Student: The target is a bacterial STAS domain-containing protein: MSHIERKDGVVTMKPGVDIVASQCVGLKKEFLEIINSGEKKISIDLSETEMIDSSGIGLLISIRNSLANNGGGEIELIHLSDDLRQLFKVMRLDNHFTIR

The starting nanobody, numbered sequentially, is: QVQLVESGGGLVQAGGSLRLSCAASESTLGILSVGWFRQAPGPEREFVATILWSIGYTYYRNSVKGRFTISRDNAKNTVYLQMNNMKPEDTAVYYCAASRALSLTKVRNFAYWGQGTQVTVSS

Predicted starting complex, target first:
Amino acid sequence: MSHIERKDGVVTMKPGVDIVASQCVGLKKEFLEIINSGEKKISIDLSETEMIDSSGIGLLISIRNSLANNGGGEIELIHLSDDLRQLFKVMRLDNHFTIR
Amino acid sequence: QVQLVESGGGLVQAGGSLRLSCAASESTLGILSVGWFRQAPGPEREFVATILWSIGYTYYRNSVKGRFTISRDNAKNTVYLQMNNMKPEDTAVYYCAASRALSLTKVRNFAYWGQGTQVTVSS
Repeated sequence: MSHIERKDGVVTMKPGVDIVASQCVGLKKEFLEIINSGEKKISIDLSETEMIDSSGIGLLISIRNSLANNGGGEIELIHLSDDLRQLFKVMRLDNHFTIR
Repeated sequence: QVQLVESGGGLVQAGGSLRLSCAASESTLGILSVGWFRQAPGPEREFVATILWSIGYTYYRNSVKGRFTISRDNAKNTVYLQMNNMKPEDTAVYYCAASRALSLTKVRNFAYWGQGTQVTVSS
């Protein structure tokens, strides 16, 4: 179940699911609604996300580009598993996101 | 659907070497990670080594670093595990596994599995 929290000018969105092809259409819609509402700072909480496939990577990049095109800042990723944190680093995805 | 077939297992003396092969019998389209796992007598498969298919990045269980090398041959759709300086505690059934997701060490994140090949290291 996705969850959205707004605090201190940052929207934190927790997908609550793996970011894989079957989830991408719904997740994209949720993120675009956040961006279209005028939010400029988005944090994505990956604490319940264990897997991200190629569709999921594409989604995250698409959301980052959409936020930038709407005058927003960088996308922050938080609570990555140790495996995901390492994978993002070695694939150079940390050049496109702030990873905490 | 990806099908994986391991080969190269067998009996080896401590300090010896074996090379395992994992051949993919169909297209590897969408595969991001291929790994080796092993199961000694007991309930759990444990992580050994993983390679990221597209960029060739490799990651190892600490106990095998410097002794084992994972590699791939894209032309043959094959992943190898070169096991050197083997020890009796390396005795296990070795499984090749693949994932369409970013996966390194967690068994549950790998969806495709081979049948396993027995490796026995005698003292």

Tutor: Every structure and outcome here is computed, with nothing measured in a laboratory.

Student: What does L102N do?

Tutor: The binder's Leu102, in CDR3, forms a backbone hydrogen bond with target Ile52 and packs against target Ile57, Leu87, Phe88 and Met91. Predicted binding is improved, so this becomes the baseline. Asn102 only grazes Leu87 and Met91, while binder Arg108 gains a salt bridge to target Asp18. With so much packing lost, the contacts don't readily explain the gain.

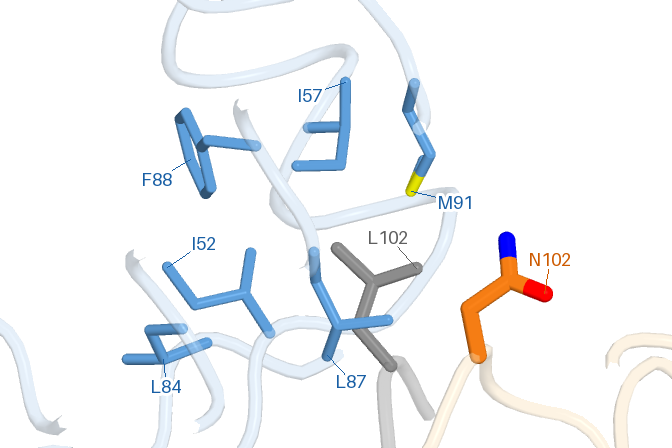
L102N near target Ile52, Ile57, Leu87, Phe88 and Met91, with the old side chain gray, the new one orange and target residues blue. Dashes in these pictures mark polar contacts in a single prediction; some don't hold up in repeat predictions, and the text doesn't count them.

Student: And Y57I?

Tutor: Binder Tyr57, in CDR2, hydrogen-bonds to target Gln86 and lies against it and Val90. The modelled interaction gets much weaker, with no reliable placement of the binder. Isoleucine lacks the ring and hydroxyl, which this baseline may depend on.

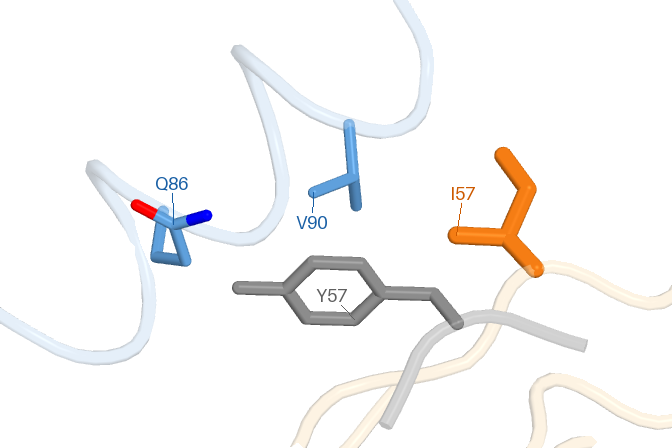
Y57I beside target Gln86 and Val90.

Student: What about K106M?

Tutor: The binder's Lys106, in CDR3, only brushes target Glu50 and Asp83. The substitution is expected to hurt badly, and the binding mode becomes uncertain. A positive charge near those carboxylates may matter even without close contact.

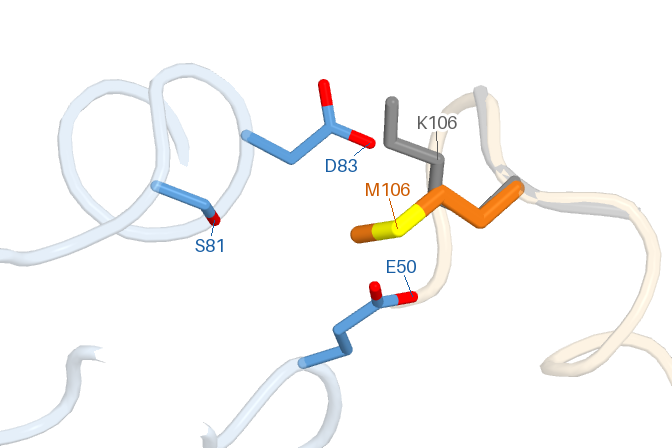
K106M, overlaid on the baseline pose, near target Glu50, Ser81 and Asp83.

Student: Next door, T105V?

Tutor: Binder Thr105 rests on target Asp83, hydrogen-bonding through both backbone and side chain. Predicted binding is sharply reduced, leaving no dependable pose. Valine has a similar shape but no hydroxyl, which suggests that the side-chain hydrogen bond matters.

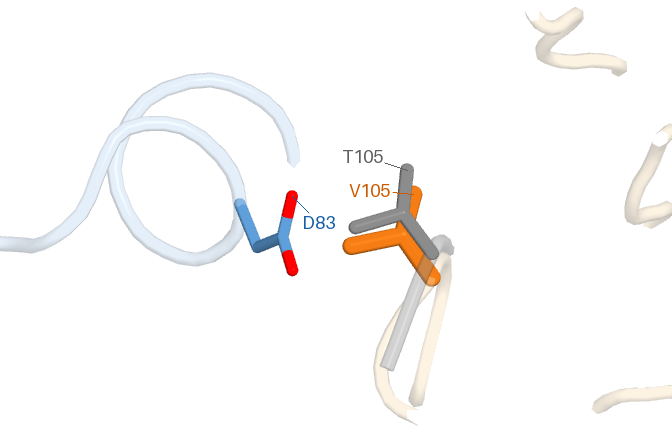
T105V beside target Asp83.

Student: How does L104P fare?

Tutor: Binder Leu104 sits against Asp83, Gln86 and Leu87 on a target helix. Proline is predicted to diminish binding greatly, and no clear pose emerges. It shortens the side chain and removes the backbone NH, either of which could unsettle CDR3.

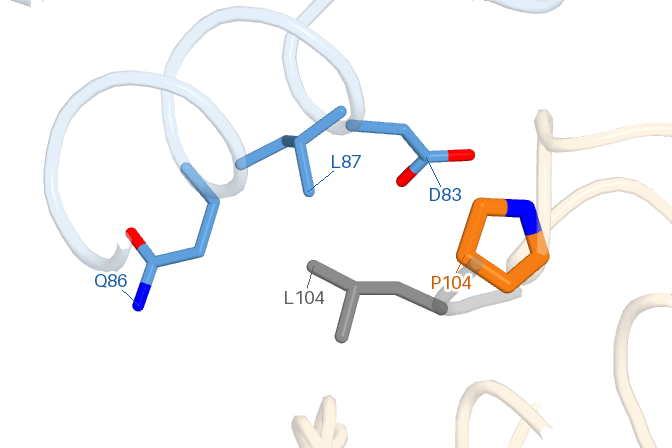
L104P with target Asp83, Gln86 and Leu87.

Student: Suppose we combine Y57W/N109L.

Tutor: Binder Tyr57 meets target Gln86 and Val90, and Asn109 in CDR3 touches target Met51. The pair is expected to hurt severely, with the binder's position unresolved. Tryptophan's bulk or the loss of asparagine's amide could be responsible.

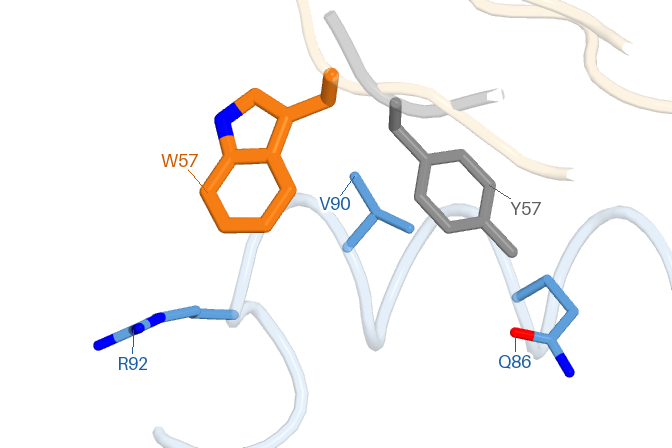
Y57W near target Gln86, Val90 and Arg92.

Student: And A101Y/R108N?

Tutor: In CDR3, Ala101 contacts target Met51, while Arg108 pairs with target Asp18 and leans on Glu50. Predicted binding drops steeply, without a trustworthy pose. Tyrosine may crowd the site and asparagine cannot form a salt bridge, but the effects can't be separated.

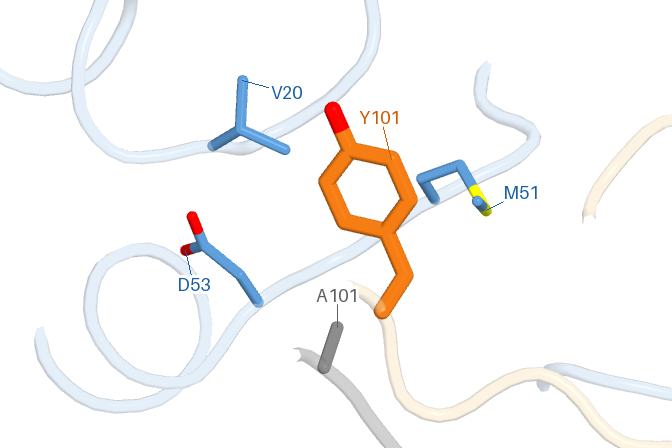
A101Y near target Val20, Met51 and Asp53.

Student: What happens with L52Y/N109Y?

Tutor: The binder's Leu52, in CDR2, touches target Leu87, and its Asn109 touches target Met51. The modelled interaction becomes far weaker, with no settled arrangement. Perhaps one or both rings are too large.

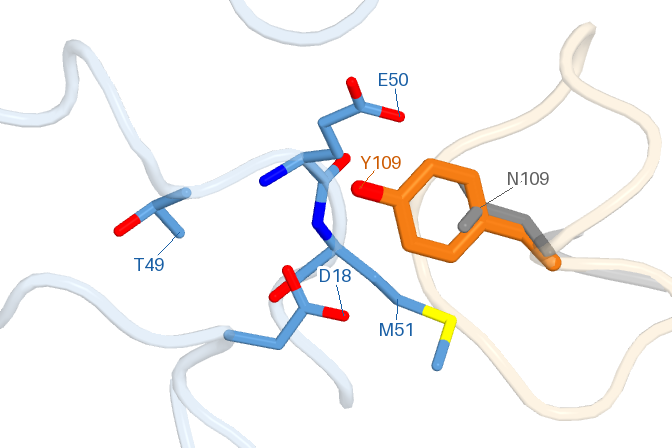
N109Y, overlaid on the baseline pose, near target Asp18, Thr49, Glu50 and Met51.

Student: What about L104F?

Tutor: This again replaces the binder leucine lying on target Asp83, Gln86 and Leu87. It is predicted to diminish binding heavily, and the pose is uncertain. Given the proline result too, the site probably needs leucine's shape as well as its hydrophobicity.

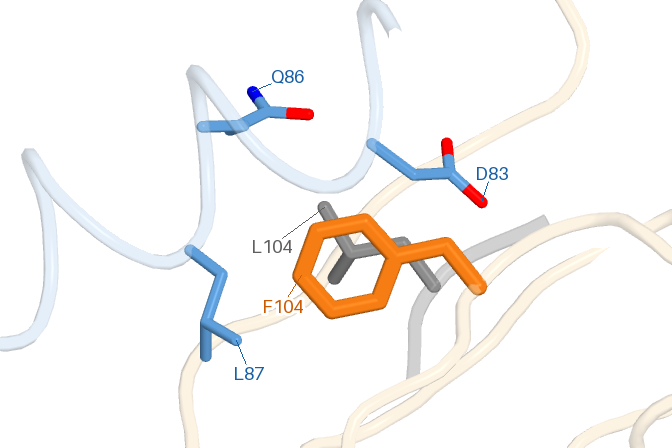
L104F with target Asp83, Gln86 and Leu87.

Student: And Y57F/N102G?

Tutor: Binder Tyr57 hydrogen-bonds to target Gln86, while Asn102 skims target Leu87 and Met91. Predicted binding is greatly reduced, with no convincing placement. The missing hydroxyl, a floppier CDR3 or both could explain it.

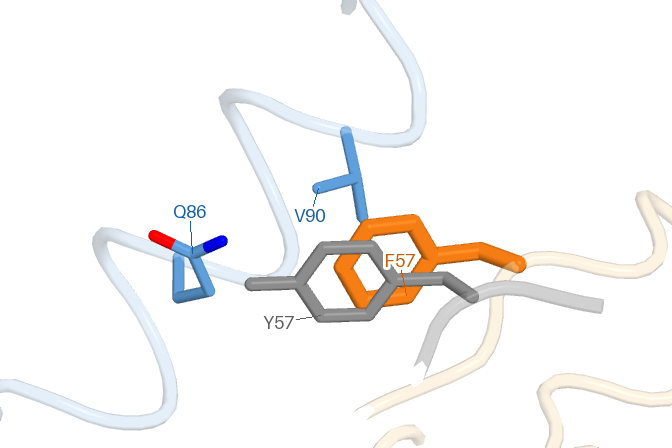
Y57F beside target Gln86 and Val90.

Student: What does L32E/Y57I give?

Tutor: Binder Leu32, in CDR1, has no consistent target contact, and Tyr57 lies on target Gln86 and Val90. The pair is expected to help and becomes the baseline. The pose shifts, and Glu32 hydrogen-bonds to the side chain and backbone of target Ser54, despite the like charge of neighboring Asp53. Binder Ile57 covers target Val90, and Asn102 bonds with the backbone of target Ile52, though Arg108 loses target Asp18. Since Y57I alone was predicted to hurt, Glu32 makes the difference, probably by supplying a new anchor.

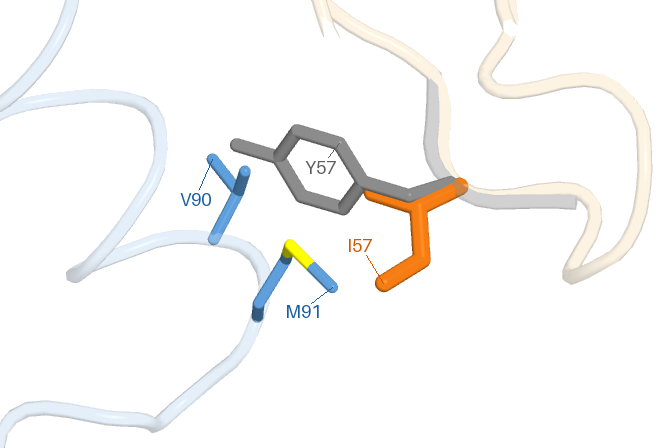
Y57I near target Val90 and Met91, with the previous binder overlaid on the new pose.

Student: From there, I57V/A101S?

Tutor: Binder Ile57 contacts target Val90, and Ala101 contacts target Met51 and Asp53. The modelled interaction gets weaker. Both replacements keep the same partners, so the contacts don't show why.

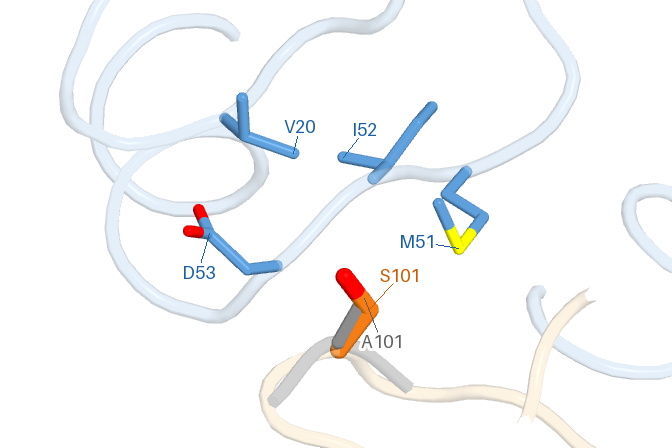
A101S among target Val20, Met51, Ile52 and Asp53.

Student: And L52I/R108S?

Tutor: Binder Leu52 now rests on target Met91, and Arg108 forms a salt bridge with target Glu50. This variant is expected to hurt. The new isoleucine still reaches Met91, but Ser108 makes no lasting contact. Losing arginine's bridge is a plausible cause, even though binder Lys106 takes up Glu50.

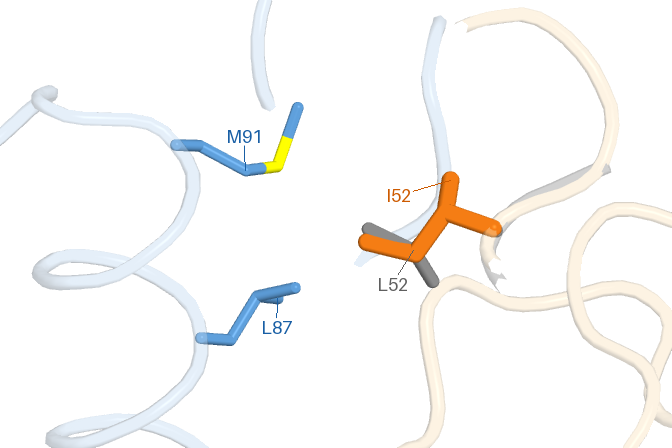
L52I beside target Leu87 and Met91.

Student: What about N102F?

Tutor: Binder Asn102 hydrogen-bonds to the backbone of target Ile52 and touches target Leu87. Phenylalanine is predicted to boost binding and is carried forward. It keeps the backbone-to-backbone bond and spreads across target Asp53, Ser54, Ile57, Leu87 and Met91. The ring likely fills this largely hydrophobic patch well in the shifted pose.

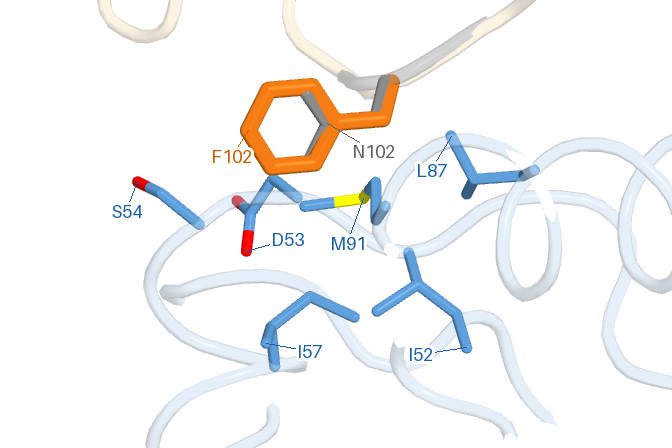
N102F among target Ile52, Asp53, Ser54, Ile57, Leu87 and Met91.

Student: Then I55Y?

Tutor: The binder's Ile55, in CDR2, lies against target Met91. Predicted binding is essentially unchanged, so the baseline stays. Tyrosine touches the same methionine, apparently adding little, while binder Glu32 and Ala101 stop packing against target Asp53.

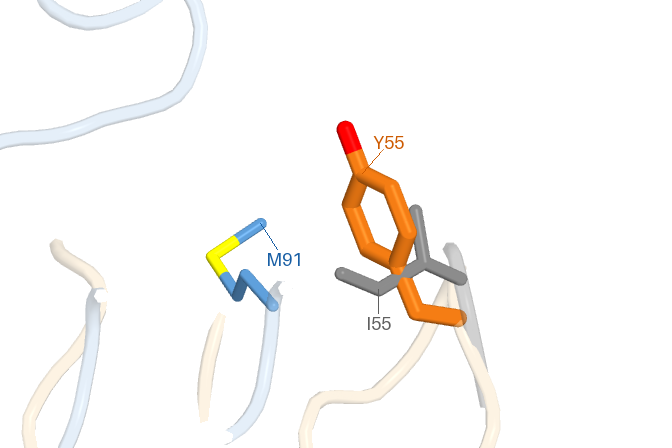
I55Y beside target Met91.

Student: How about Y59P/R108Y?

Tutor: Binder Tyr59, in CDR2, covers target Gln86 and Val90, while Arg108 pairs with target Glu50. The modelled interaction gets much weaker. Pro59 scarcely reaches Gln86, Tyr108 only brushes Glu50, and binder Glu32 loses its bonds to target Ser54. Lost packing and lost charge pairing may both contribute.

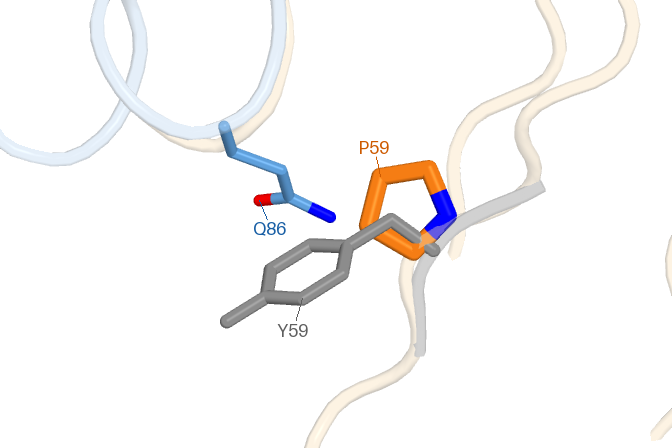
Y59P near target Gln86, with the previous binder overlaid on the new pose.

Student: And E32K/T105R?

Tutor: Binder Glu32 touches target Asp53 and hydrogen-bonds to Ser54, while Thr105 hydrogen-bonds to target Asp83. Together they are expected to hurt greatly. Arg105 forms a salt bridge with Asp83 and bonds to the backbone of target Asp82, but Lys32 hardly meets Ser54. Complementary charge seemingly cannot replace the well-placed hydrogen bonds.

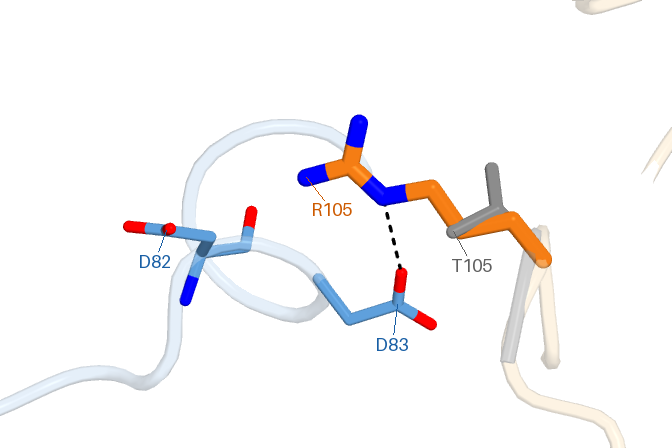
T105R beside target Asp82 and Asp83.

Student: What does I57N/S103L do?

Tutor: Binder Ile57 packs against target Val90 and Met91, and Ser103 in CDR3 lightly touches target Met51 and Asp83. Predicted binding is sharply reduced. Asn57 stays on Val90 and bonds to its backbone but loses Met91. Leu103 contacts Met51, and binder Glu32 loses its bond to target Ser54's backbone. A polar group on a hydrophobic patch or extra bulk in CDR3 could be the cause.

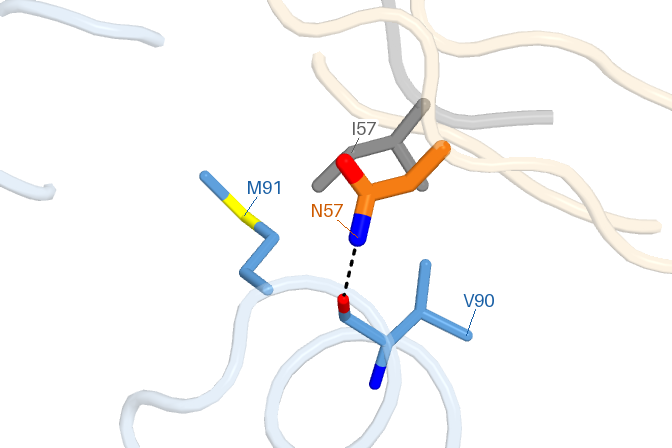
I57N beside target Val90 and Met91.

Student: And E32Q/S99L?

Tutor: Binder Glu32 meets target Asp53 and Ser54, while Ser99 in CDR3 just grazes target Met51. The pair is predicted to boost binding and is kept. Gln32 preserves the Ser54 hydrogen bonds without a negative charge beside Asp53, and Leu99 packs against Met51. Either could account for the gain. Binder Ser103 also picks up a hydrogen bond to target Asp83.

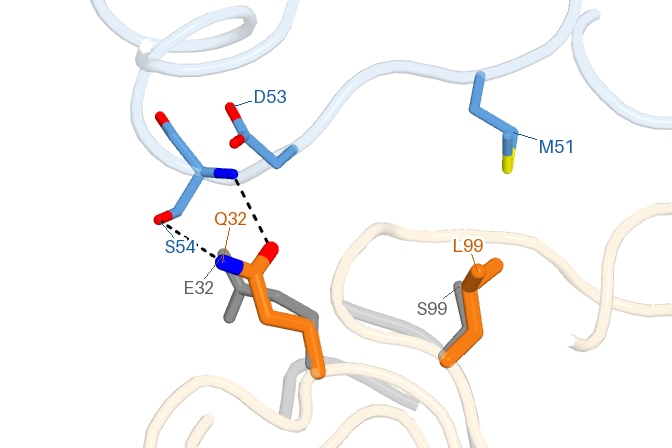
E32Q/S99L with target Met51, Asp53 and Ser54.

Student: Which design comes out best overall?

Tutor: That last variant, carrying L32Q/Y57I/S99L/L102F relative to the start. Its predicted binding is greatly improved, and its interface is modelled with confidence: QVQLVESGGGLVQAGGSLRLSCAASESTLGIQSVGWFRQAPGPEREFVATILWSIGITYYRNSVKGRFTISRDNAKNTVYLQMNNMKPEDTAVYYCAALRAFSLTKVRNFAYWGQGTQVTVSS

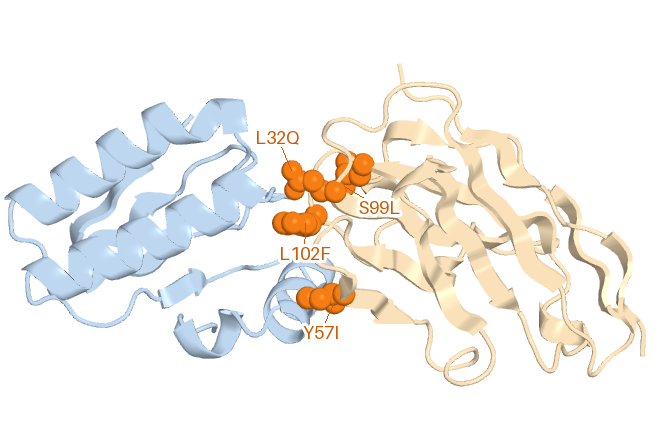
The final complex, with the target pale blue, the binder pale orange and side chains that differ from the start as orange spheres.

Student: So what does this target want from a binder?

Tutor: The predictions favor hydrophobic packing bordered by precise polar contacts. At the center, binder Phe102 covers target Ile57, Leu87 and Met91 while bonding to the backbone of target Ile52. Binder Leu52, Ile57, Tyr59 and Leu104 extend that packing along the target helix from Gln86 to Met91, and Leu99 and the small Ala101 meet target Met51.

Around the edge, they favor a hydrogen-bonding side chain such as glutamine at binder position 32 for target Ser54, the hydroxyl of Thr105 for target Asp83, and the positive Lys106 and Arg108 near target Glu50.

They disfavor proline or phenylalanine at binder position 104, losing that hydroxyl or those charges, and replacing Tyr57 without the anchor at position 32. Bulky residues at 101, 103 and 109 also look unfavorable, though each appears only alongside another substitution.